Designing a nanobody against a CGNR zinc finger protein

The surface this nanobody covers is a mix of helix, strand and loop on a CGNR zinc finger domain-containing protein from Paenibacillaceae, with charged, polar and greasy side chains close together. The target sequence may be just one domain of that protein. All structures and outcomes here are computer predictions, untested by experiment.

Target: MSPSLSRENFFLTIINQFDEHGVKPGSLEHTLQQLILDIAETVRSKSSLHSDLISRINRVFQEYQAVQLKVGLASQVDLAPMSSSYRHSTDEEQQIVLYTEFIDEPHQWKRLYMEALISLLEAIEKNRLELQRCIQCEAWYIPYQRAHVTKFCSSKCRNRYNYVMRTQKEPNISREEMPI

Starting nanobody: QVQLQESGGGTVQPGGSLKLSCSAAPEYKYLIKAMGWFRQAPGQEREFVAGIRWLNGITYYADSVKGRFTISRDNAMNAVYLQMNSVKAEDTAVYYCAARKSPDGVTREEDYDYWGQGTQVTVSS

Predicted complex (target, then binder):
Amino acid sequence: MSPSLSRENFFLTIINQFDEHGVKPGSLEHTLQQLILDIAETVRSKSSLHSDLISRINRVFQEYQAVQLKVGLASQVDLAPMSSSYRHSTDEEQQIVLYTEFIDEPHQWKRLYMEALISLLEAIEKNRLELQRCIQCEAWYIPYQRAHVTKFCSSKCRNRYNYVMRTQKEPNISREEMPI
Amino acid sequence: QVQLQESGGGTVQPGGSLKLSCSAAPEYKYLIKAMGWFRQAPGQEREFVAGIRWLNGITYYADSVKGRFTISRDNAMNAVYLQMNSVKAEDTAVYYCAARKSPDGVTREEDYDYWGQGTQVTVSS
């Protein structure tokens, strides 16, 4: 698994965008969306990852064939972003490097979702991840410890929720027109 | 692409009760964030009846049905229900179930992404 990708909660960016991108049922993208959401819900509910879920994760790793382990010569391989080395001399032609490479096009949804899955699994493994859903906008967020009792991702969502509960009406205009 | 299965329509006497049901396939459990009921009487525009947010269960009602209709959901069955009590002749309409990918916009027809085929409710004396 490559550490060169930005992994500081990359999955949050992606998981909160699922609703903006329709995916075809039966596609790998749809399977990845469902899997990431099931894992995130397991974390939110403070449940354990069950063997069923682990099997689904491993099946996706088996099916996603666009990551390759490669060997190269240091003189022929640009190691950015992991390396500050831009040029290689002939003295370095004897060094080998092992690296991983996504071989499909960047910014494809299946690739972004695979990167997000890996990001989420790393966060679970190393950081004792806590996840919550905002009661108002339903976005996934990582709660602050000082605000661990809060149910909202932001003060704007708390204010909108309180307005809706007080009036029992859905605002029909942008947030700038909503009483705060 | 999302298929909503409506049921429960029919004929009912004024003052009577009827319960409508609408369900979505389990694979859409994370896609759908809100569901609602709309209705269209002959010669009228389609109007909001009731809506519910999926995650937190907050409900919304048109003024014309408050106190008479109740929307509810069953998360295990991926279903929403509309209990219609004390029905009136003006409740006669085709009732449409609708689903939304965002929790906002529950009362606005133009914000709904998926629609059922409709079920007829007829209130007749």
């Amino acid at each position: 698994m490559s550490p060169s990708l930005s992994r500081e909660n990359f999955f949050l960016t992606i998981i909160n965008q699922f609703d903006e991108h329709g995916v075809k049922p039966g596609s790998l993208e749809h399977t990845l969306q469902q899997l990431i959401l099931d894992i995130a819900e397991t974390v939110r509910s403070k449940s354990s990852l069950h063997s069923d879920l682990i099997s689904r994760i491993n099946r996706v790793f088996q099916e996603y064939q666009a990551v390759q382990l490669k060997v190269g010569l240091a003189s022929q391989v640009d190691l950015a972003p992991m390396s500050s080395s831009y040029r290689h001399s002939t003295d370095e032609e004897q060094q080998i490097v092992l690296y991983t490479e996504f071989i499909d096009e960047p910014h494809q949804w299946k690739r972004l979702y695979m990167e997000a899955l890996i990001s989420l699994l790393e966060a679970i493994e190393k950081n004792r991840l806590e996840l919550q859903r905002c009661i108002q906008c339903e976005a996934w967020y990582i709660p602050y410890q000082r605000a661990h009792v809060t149910k909202f991702c932001s003060s704007k969502c708390r204010n909108r929720y309180n307005y809706v509960m007080r009036t029992q009406k859905e605002p029909n205009i942008s947030r700038e027109e909503m009483p705060i | 692409q999302v298929q909503l299965q409506e049921s429960g329509g029919g004929t009912v006497q004024p003052g009577g009760s009827l319960k409508l049901s609408c369900s979505a396939a389990p694979e859409y459990k994370y896609l759908i964030k809100a569901m609602g009921w709309f209705r269209q009487a002959p010669g009228q525009e389609r109007e909001f009846v009731a809506g519910i947010r999926w995650l937190n269960g907050i409900t919304y009602y048109a003024d014309s049905v408050k106190g008479r209709f109740t929307i509810s959901r069953d998360n295990a069955m991926n279903a929403v229900y509309l209990q219609m009590n004390s029905v009136k002749a003006e409740d006669t309409a085709v009732y449409y179930c609708a689903a939304r990918k965002s929790p906002d916009g529950v009362t606005r027809e133009e914000d709904y992404d998926y629609w059922g085929q409709g079920t007829q409710v007829t209130v007749s004396s």

Numbering runs sequentially along each chain and follows no antibody scheme. Mutations are always in the nanobody, whose binding loops are CDR1, CDR2 and CDR3. Each variant is compared with the parent sequence, the best design up to that point.

1. What does Y30N+I58G+P103D do, with one mutation in each loop? The starting nanobody cannot be placed reliably on the target, so the old residues have no known partners. The variant comes out behind in the prediction. Its placement is uncertain too, leaving no contacts to explain why.

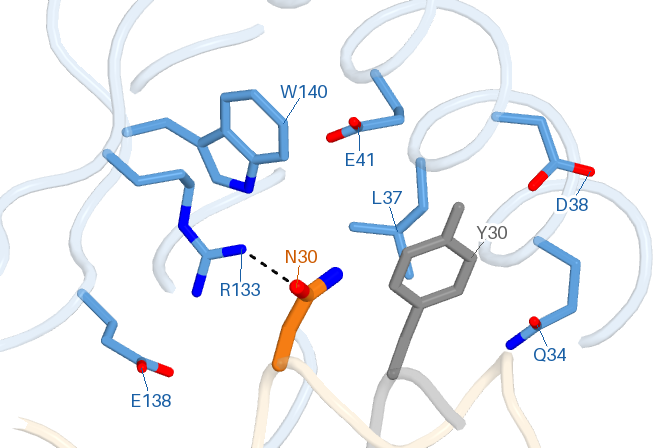
Nanobody Y30N near target Q34, L37 and D38, with the old side chain gray, the new one orange and target residues blue. Dashes in these pictures mark polar contacts in a single prediction; the text counts only contacts that most of the models share.

2. How does P103H fare? This CDR3 proline has no dependable contacts. The mutation is predicted to be harmless but brings no gain, and the parent sequence stays. Histidine can form hydrogen bonds that proline cannot, but the nanobody still has no settled position.

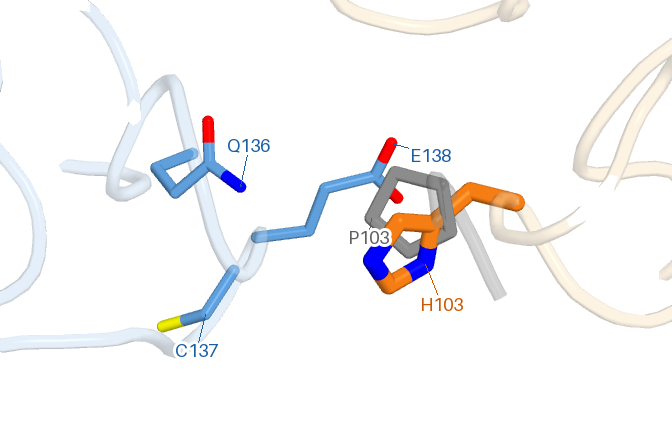
P103H beside target Q136, C137 and E138.

3. What about a positive charge in CDR2, with I58K? The isoleucine has no established partner. The prediction puts this variant behind. With no trustworthy placement, the lysine's effect cannot be traced to any target residue.

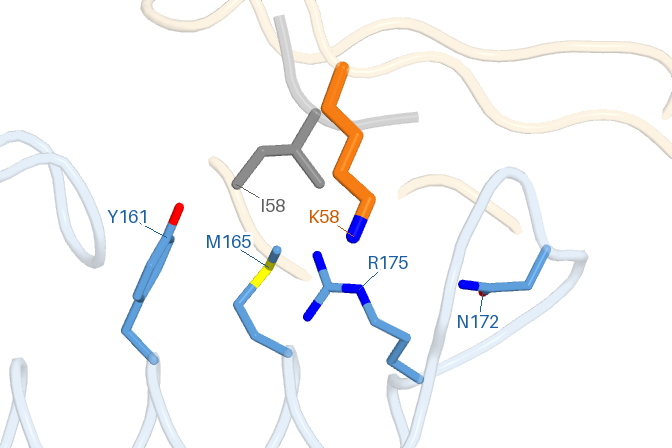
I58K near target Y161 and M165.

4. How does Y30M+I58V+G105S compare? It removes a CDR1 ring, shortens a CDR2 side chain and replaces a flexible CDR3 glycine, none with known contacts. The combination is predicted to be harmful. The complex remains uncertain, and no single mutation can be blamed.

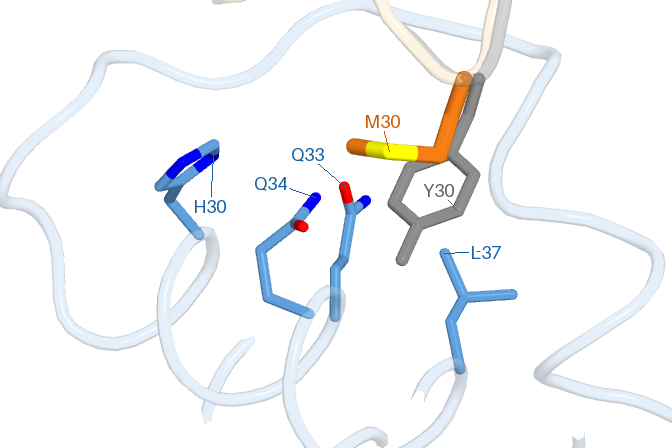
Y30M near target H30, Q34 and L37, with the old nanobody overlaid on the new pose.

5. What happens with T107P+R108S? It stiffens the CDR3 backbone and removes a charge, at positions with no reliable partners. The variant falls behind in the prediction. Again there is no firm interface from which to read a cause.

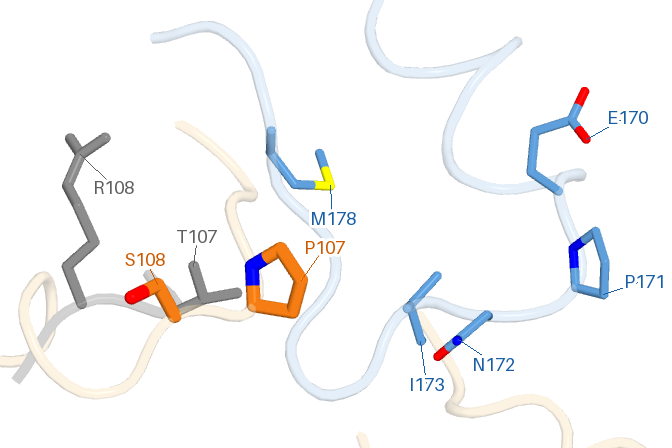
T107P+R108S near target E170, P171 and N172.

6. What does N56S+Y60F do in CDR2? It shortens a polar side chain and takes the hydroxyl off a ring, neither with defined contacts. This pair comes out ahead in the prediction and becomes the parent sequence. The nanobody now has a credible position, with S56 against target I135 and F60 against target V164 and E170. A plain phenyl ring plausibly suits the greasy valine, though either mutation could be responsible.

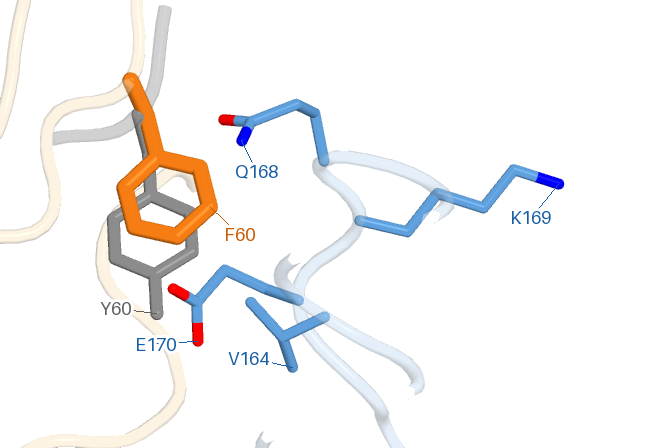
Y60F beside target V164, Q168 and E170.

7. What is the effect of E27Y+R53F? In CDR1, E27 only grazes target H30 and Q34, while R53 in CDR2 forms a hydrogen bond to target Q136 and a salt bridge with E170. The pair is predicted to be very harmful, and the placement becomes unreliable. Phenylalanine can make neither of the arginine's bonds, so R53F is the likelier cause, although it is not tested alone.

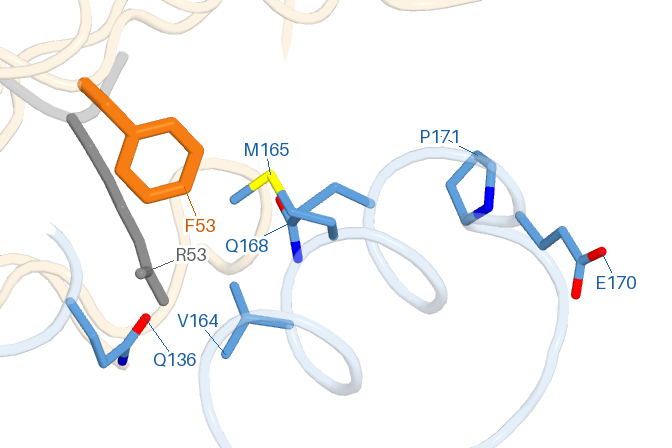
R53F near target Q136 and E170.

8. How does I58F+T107G fare? I58 rests on Y161 and M165 of a target helix, and T107 just brushes target E170. The variant lands far behind in the prediction, with no dependable binding position. A rigid ring may fit the helix poorly, or the glycine may loosen CDR3.

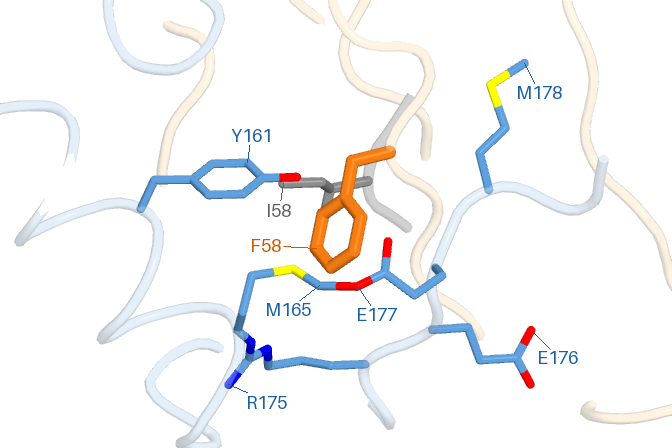
I58F near target Y161 and M165.

9. What does F60V do on its own? The phenylalanine lies against target V164 and E170. This single mutation is predicted to be very harmful, and the complex loses its defined arrangement. Valine is hydrophobic too, but is probably too short to cover the same surface.

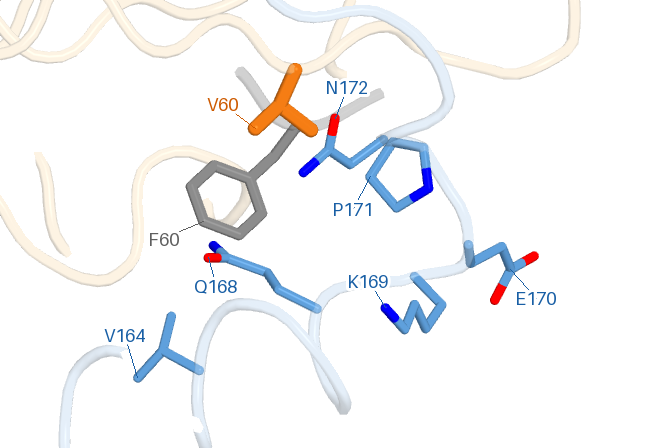
F60V near target V164, Q168 and E170.

10. What about I58L, which only moves a branch in the side chain? I58 touches target Y161 and M165. The prediction has leucine ahead, and it joins the parent sequence. L58 keeps the M165 contact but not Y161, and nanobody S56 leaves target I135. Leucine's shape may sit more comfortably on the helix, but the contacts do not explain the gain.

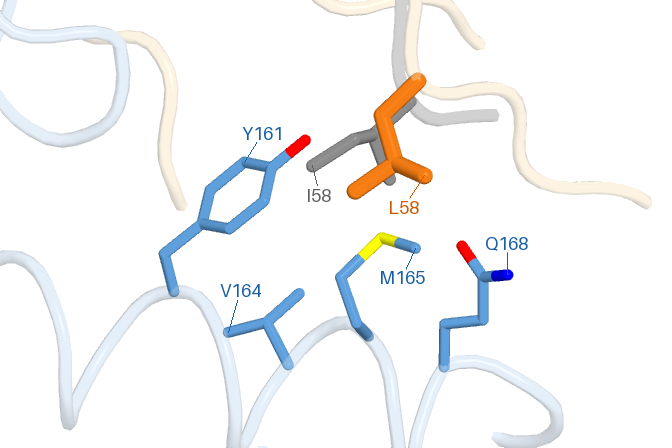
I58L beside target Y161, V164 and M165.

11. How does S56D+F60L compare? In the current parent sequence, S56 touches target Y161, and F60 meets target V164 and Q168. The variant comes out far behind in the prediction and can no longer be placed with confidence. Losing the ring at 60 fits the result for F60V, though a new charge at 56 could also cost something.

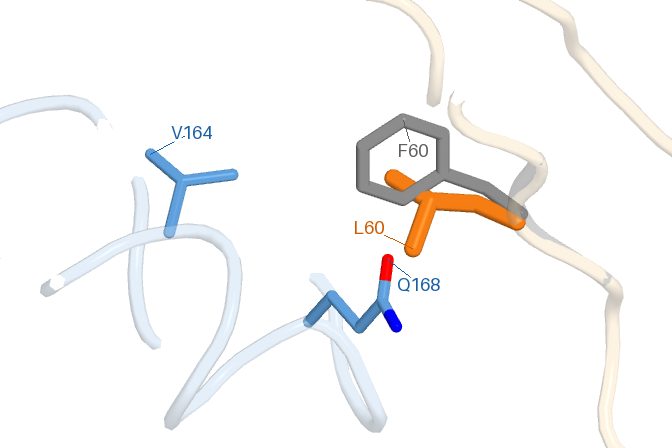
F60L near target V164 and Q168, with the two designs superimposed.

12. What does P103H do in this background? P103 now lies against target E138. The mutation is predicted to be helpful and is carried forward. H103 forms a hydrogen bond to the backbone of target Q136 and touches C137 and E138. Nanobody L58 picks up target Y161, and T59 and Y61 gain backbone hydrogen bonds to target Q168, while nanobody K33 loses contact with target E138 and D104 loses its bond to Q136. The same mutation made no difference in variant 2, which suggests that histidine needs CDR2 to seat the nanobody first.

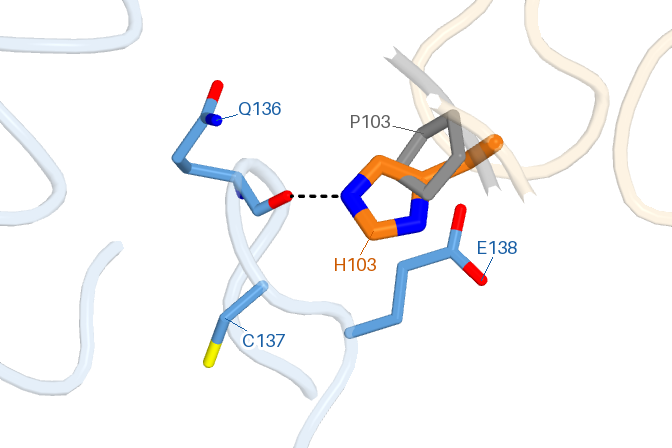
P103H with target Q136, C137 and E138.

13. What comes of Y30F+L55F+V106I? Y30 touches target Q34, L37 and D38 and forms a hydrogen bond to D38. L55 lies on target R133 and E138, and V106 has a backbone bond to target E170. Together the mutations are predicted to be harmful. F30 keeps its neighbors but loses the hydrogen bond, F55 also reaches target R44 and I135, and I106 keeps the backbone bond. Nanobody L58 loses target Y161. The missing bond to D38 is a plausible cost, but the effects cannot be separated.

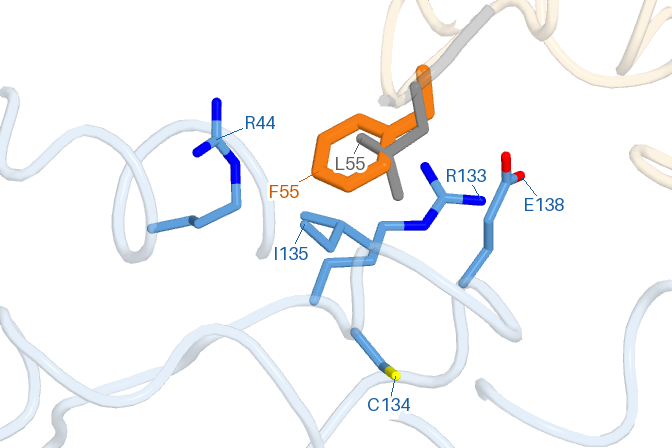
L55F among target R44, R133, I135 and E138.

14. How does W54L+D104K+G105N fare? W54 in CDR2 has no lasting target contact, D104 grazes target R160 and E170, and G105 has a backbone hydrogen bond to E170. The variant comes out ahead in the prediction, and all three mutations enter the parent sequence. L54 still has no steady partner, N105 only skims E170, and K104 lies against E170 but near the like-charged R160. Nanobody F60 and V106 lose their links to E170, and T59 its bond to Q168. Lysine may suit the acidic E170 better than aspartate does, but these contacts do not clearly account for the gain.

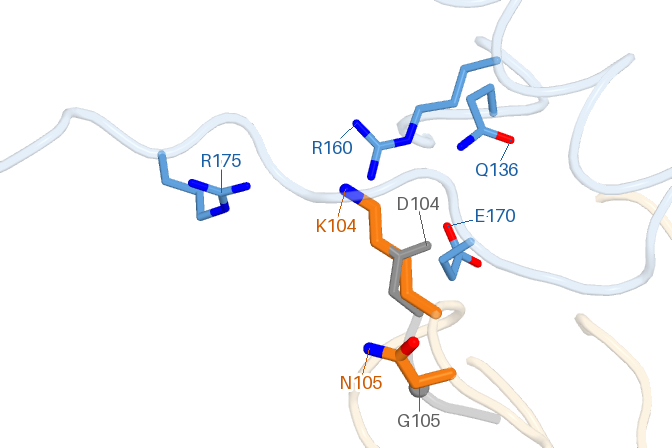
D104K+G105N near target R160 and E170.

15. What happens when F60Y+H103P restores two starting residues? F60 touches target V164 and Q168, while H103 bonds to the Q136 backbone and touches C137 and E138. The prediction places the variant behind. Y60 keeps both partners, but P103 retains only E138. Nanobody S56 gains target Y161 and T59 regains its bond to Q168, without making up the difference. Losing the histidine's contacts is the likely cost, in line with variant 12.

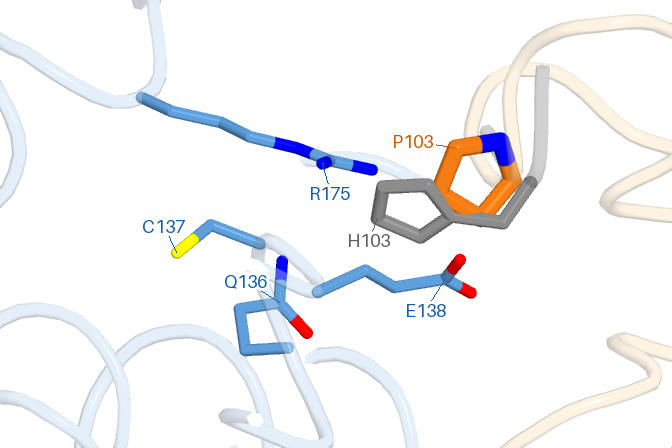
H103P beside target Q136, C137 and E138.

16. What about different rings, with Y30W+F60H? Y30 touches target L37 and forms a hydrogen bond to D38, and F60 rests on target V164 and Q168. The pair is predicted to be harmless, about level with the parent sequence, which stays. W30 keeps the D38 bond and L37 contact and adds target Q34, E41 and W140, whereas H60 holds only Q168. Nanobody N105 settles against target E170, and Y61 loses its bond to Q168. Both rings may be tolerated, or a gain at one position may offset a loss at the other.

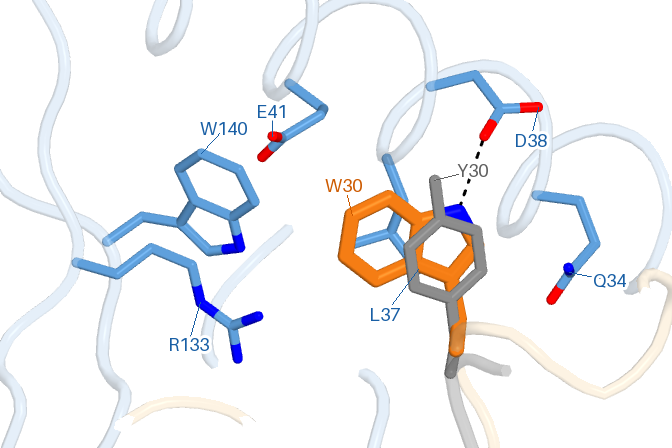
Y30W among target Q34, L37, D38, E41 and W140.

17. What does L55V+L58F+F60Y do to CDR2? L55 touches target R133 and E138, L58 covers target Y161, V164 and M165, and F60 meets V164 and Q168. The variant is predicted to be very harmful, and the nanobody shifts. V55 keeps its partners, but F58 moves to target I135 and Y161, and Y60 only grazes target E170 and N172. Nanobody R53 trades its Q136 bond and E170 salt bridge for bonds to the I135 and Q136 backbones and a salt bridge with E138, while nanobody K33 moves away from target R133. Bulk at 58 may push the loop off the helix, consistent with variant 8, though neither variant isolates it.

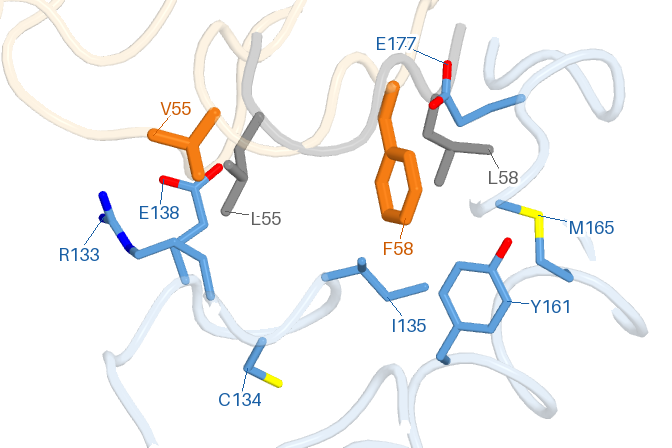
L58F and L55V near target R133, I135, E138 and Y161.

The best design overall is variant 14, which carries W54L+N56S+I58L+Y60F+P103H+D104K+G105N. It comes out far ahead of the start in the prediction, with a confidently modelled interface.

Final nanobody: QVQLQESGGGTVQPGGSLKLSCSAAPEYKYLIKAMGWFRQAPGQEREFVAGIRLLSGLTFYADSVKGRFTISRDNAMNAVYLQMNSVKAEDTAVYYCAARKSHKNVTREEDYDYWGQGTQVTVSS

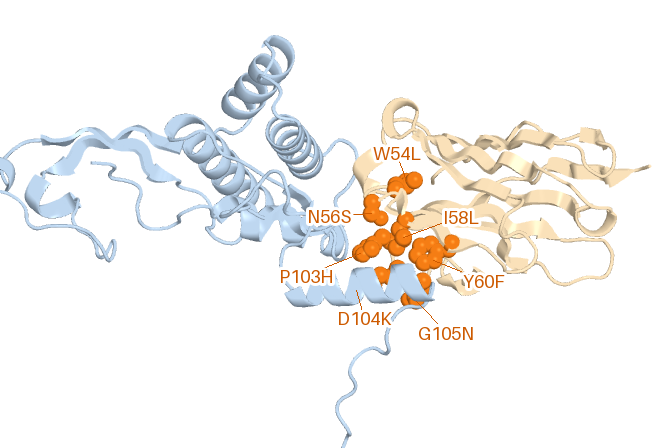
The whole final complex, with the target pale blue, the nanobody pale orange and side chains that differ from the start as orange spheres.

So what does this target want? The predictions favor a CDR2 that lies along the target helix bearing Y161, V164 and M165, with leucine at nanobody position 58 and a ring, preferably phenylalanine, at 60. Nearby, nanobody L55 covers target R133 and E138, the small S56 meets I135, and the Y61 backbone bonds to Q168.

Around this core, the predictions favor polar side chains with matching partners. Nanobody R53 links target Q136 and E170, and histidine at 103 reaches the Q136 backbone. Position 30 appears to suit a ring that can donate a hydrogen bond to target D38. Nanobody K29 and K33 form salt bridges with target D38 and D19, though neither is varied here, and L54, K104 and N105 are supported only as a group.

The predictions argue most directly against valine at 60. With less certainty, since they come alongside other mutations, they also disfavor phenylalanine at 30, 53 or 58, leucine at 60 and aspartate at 56.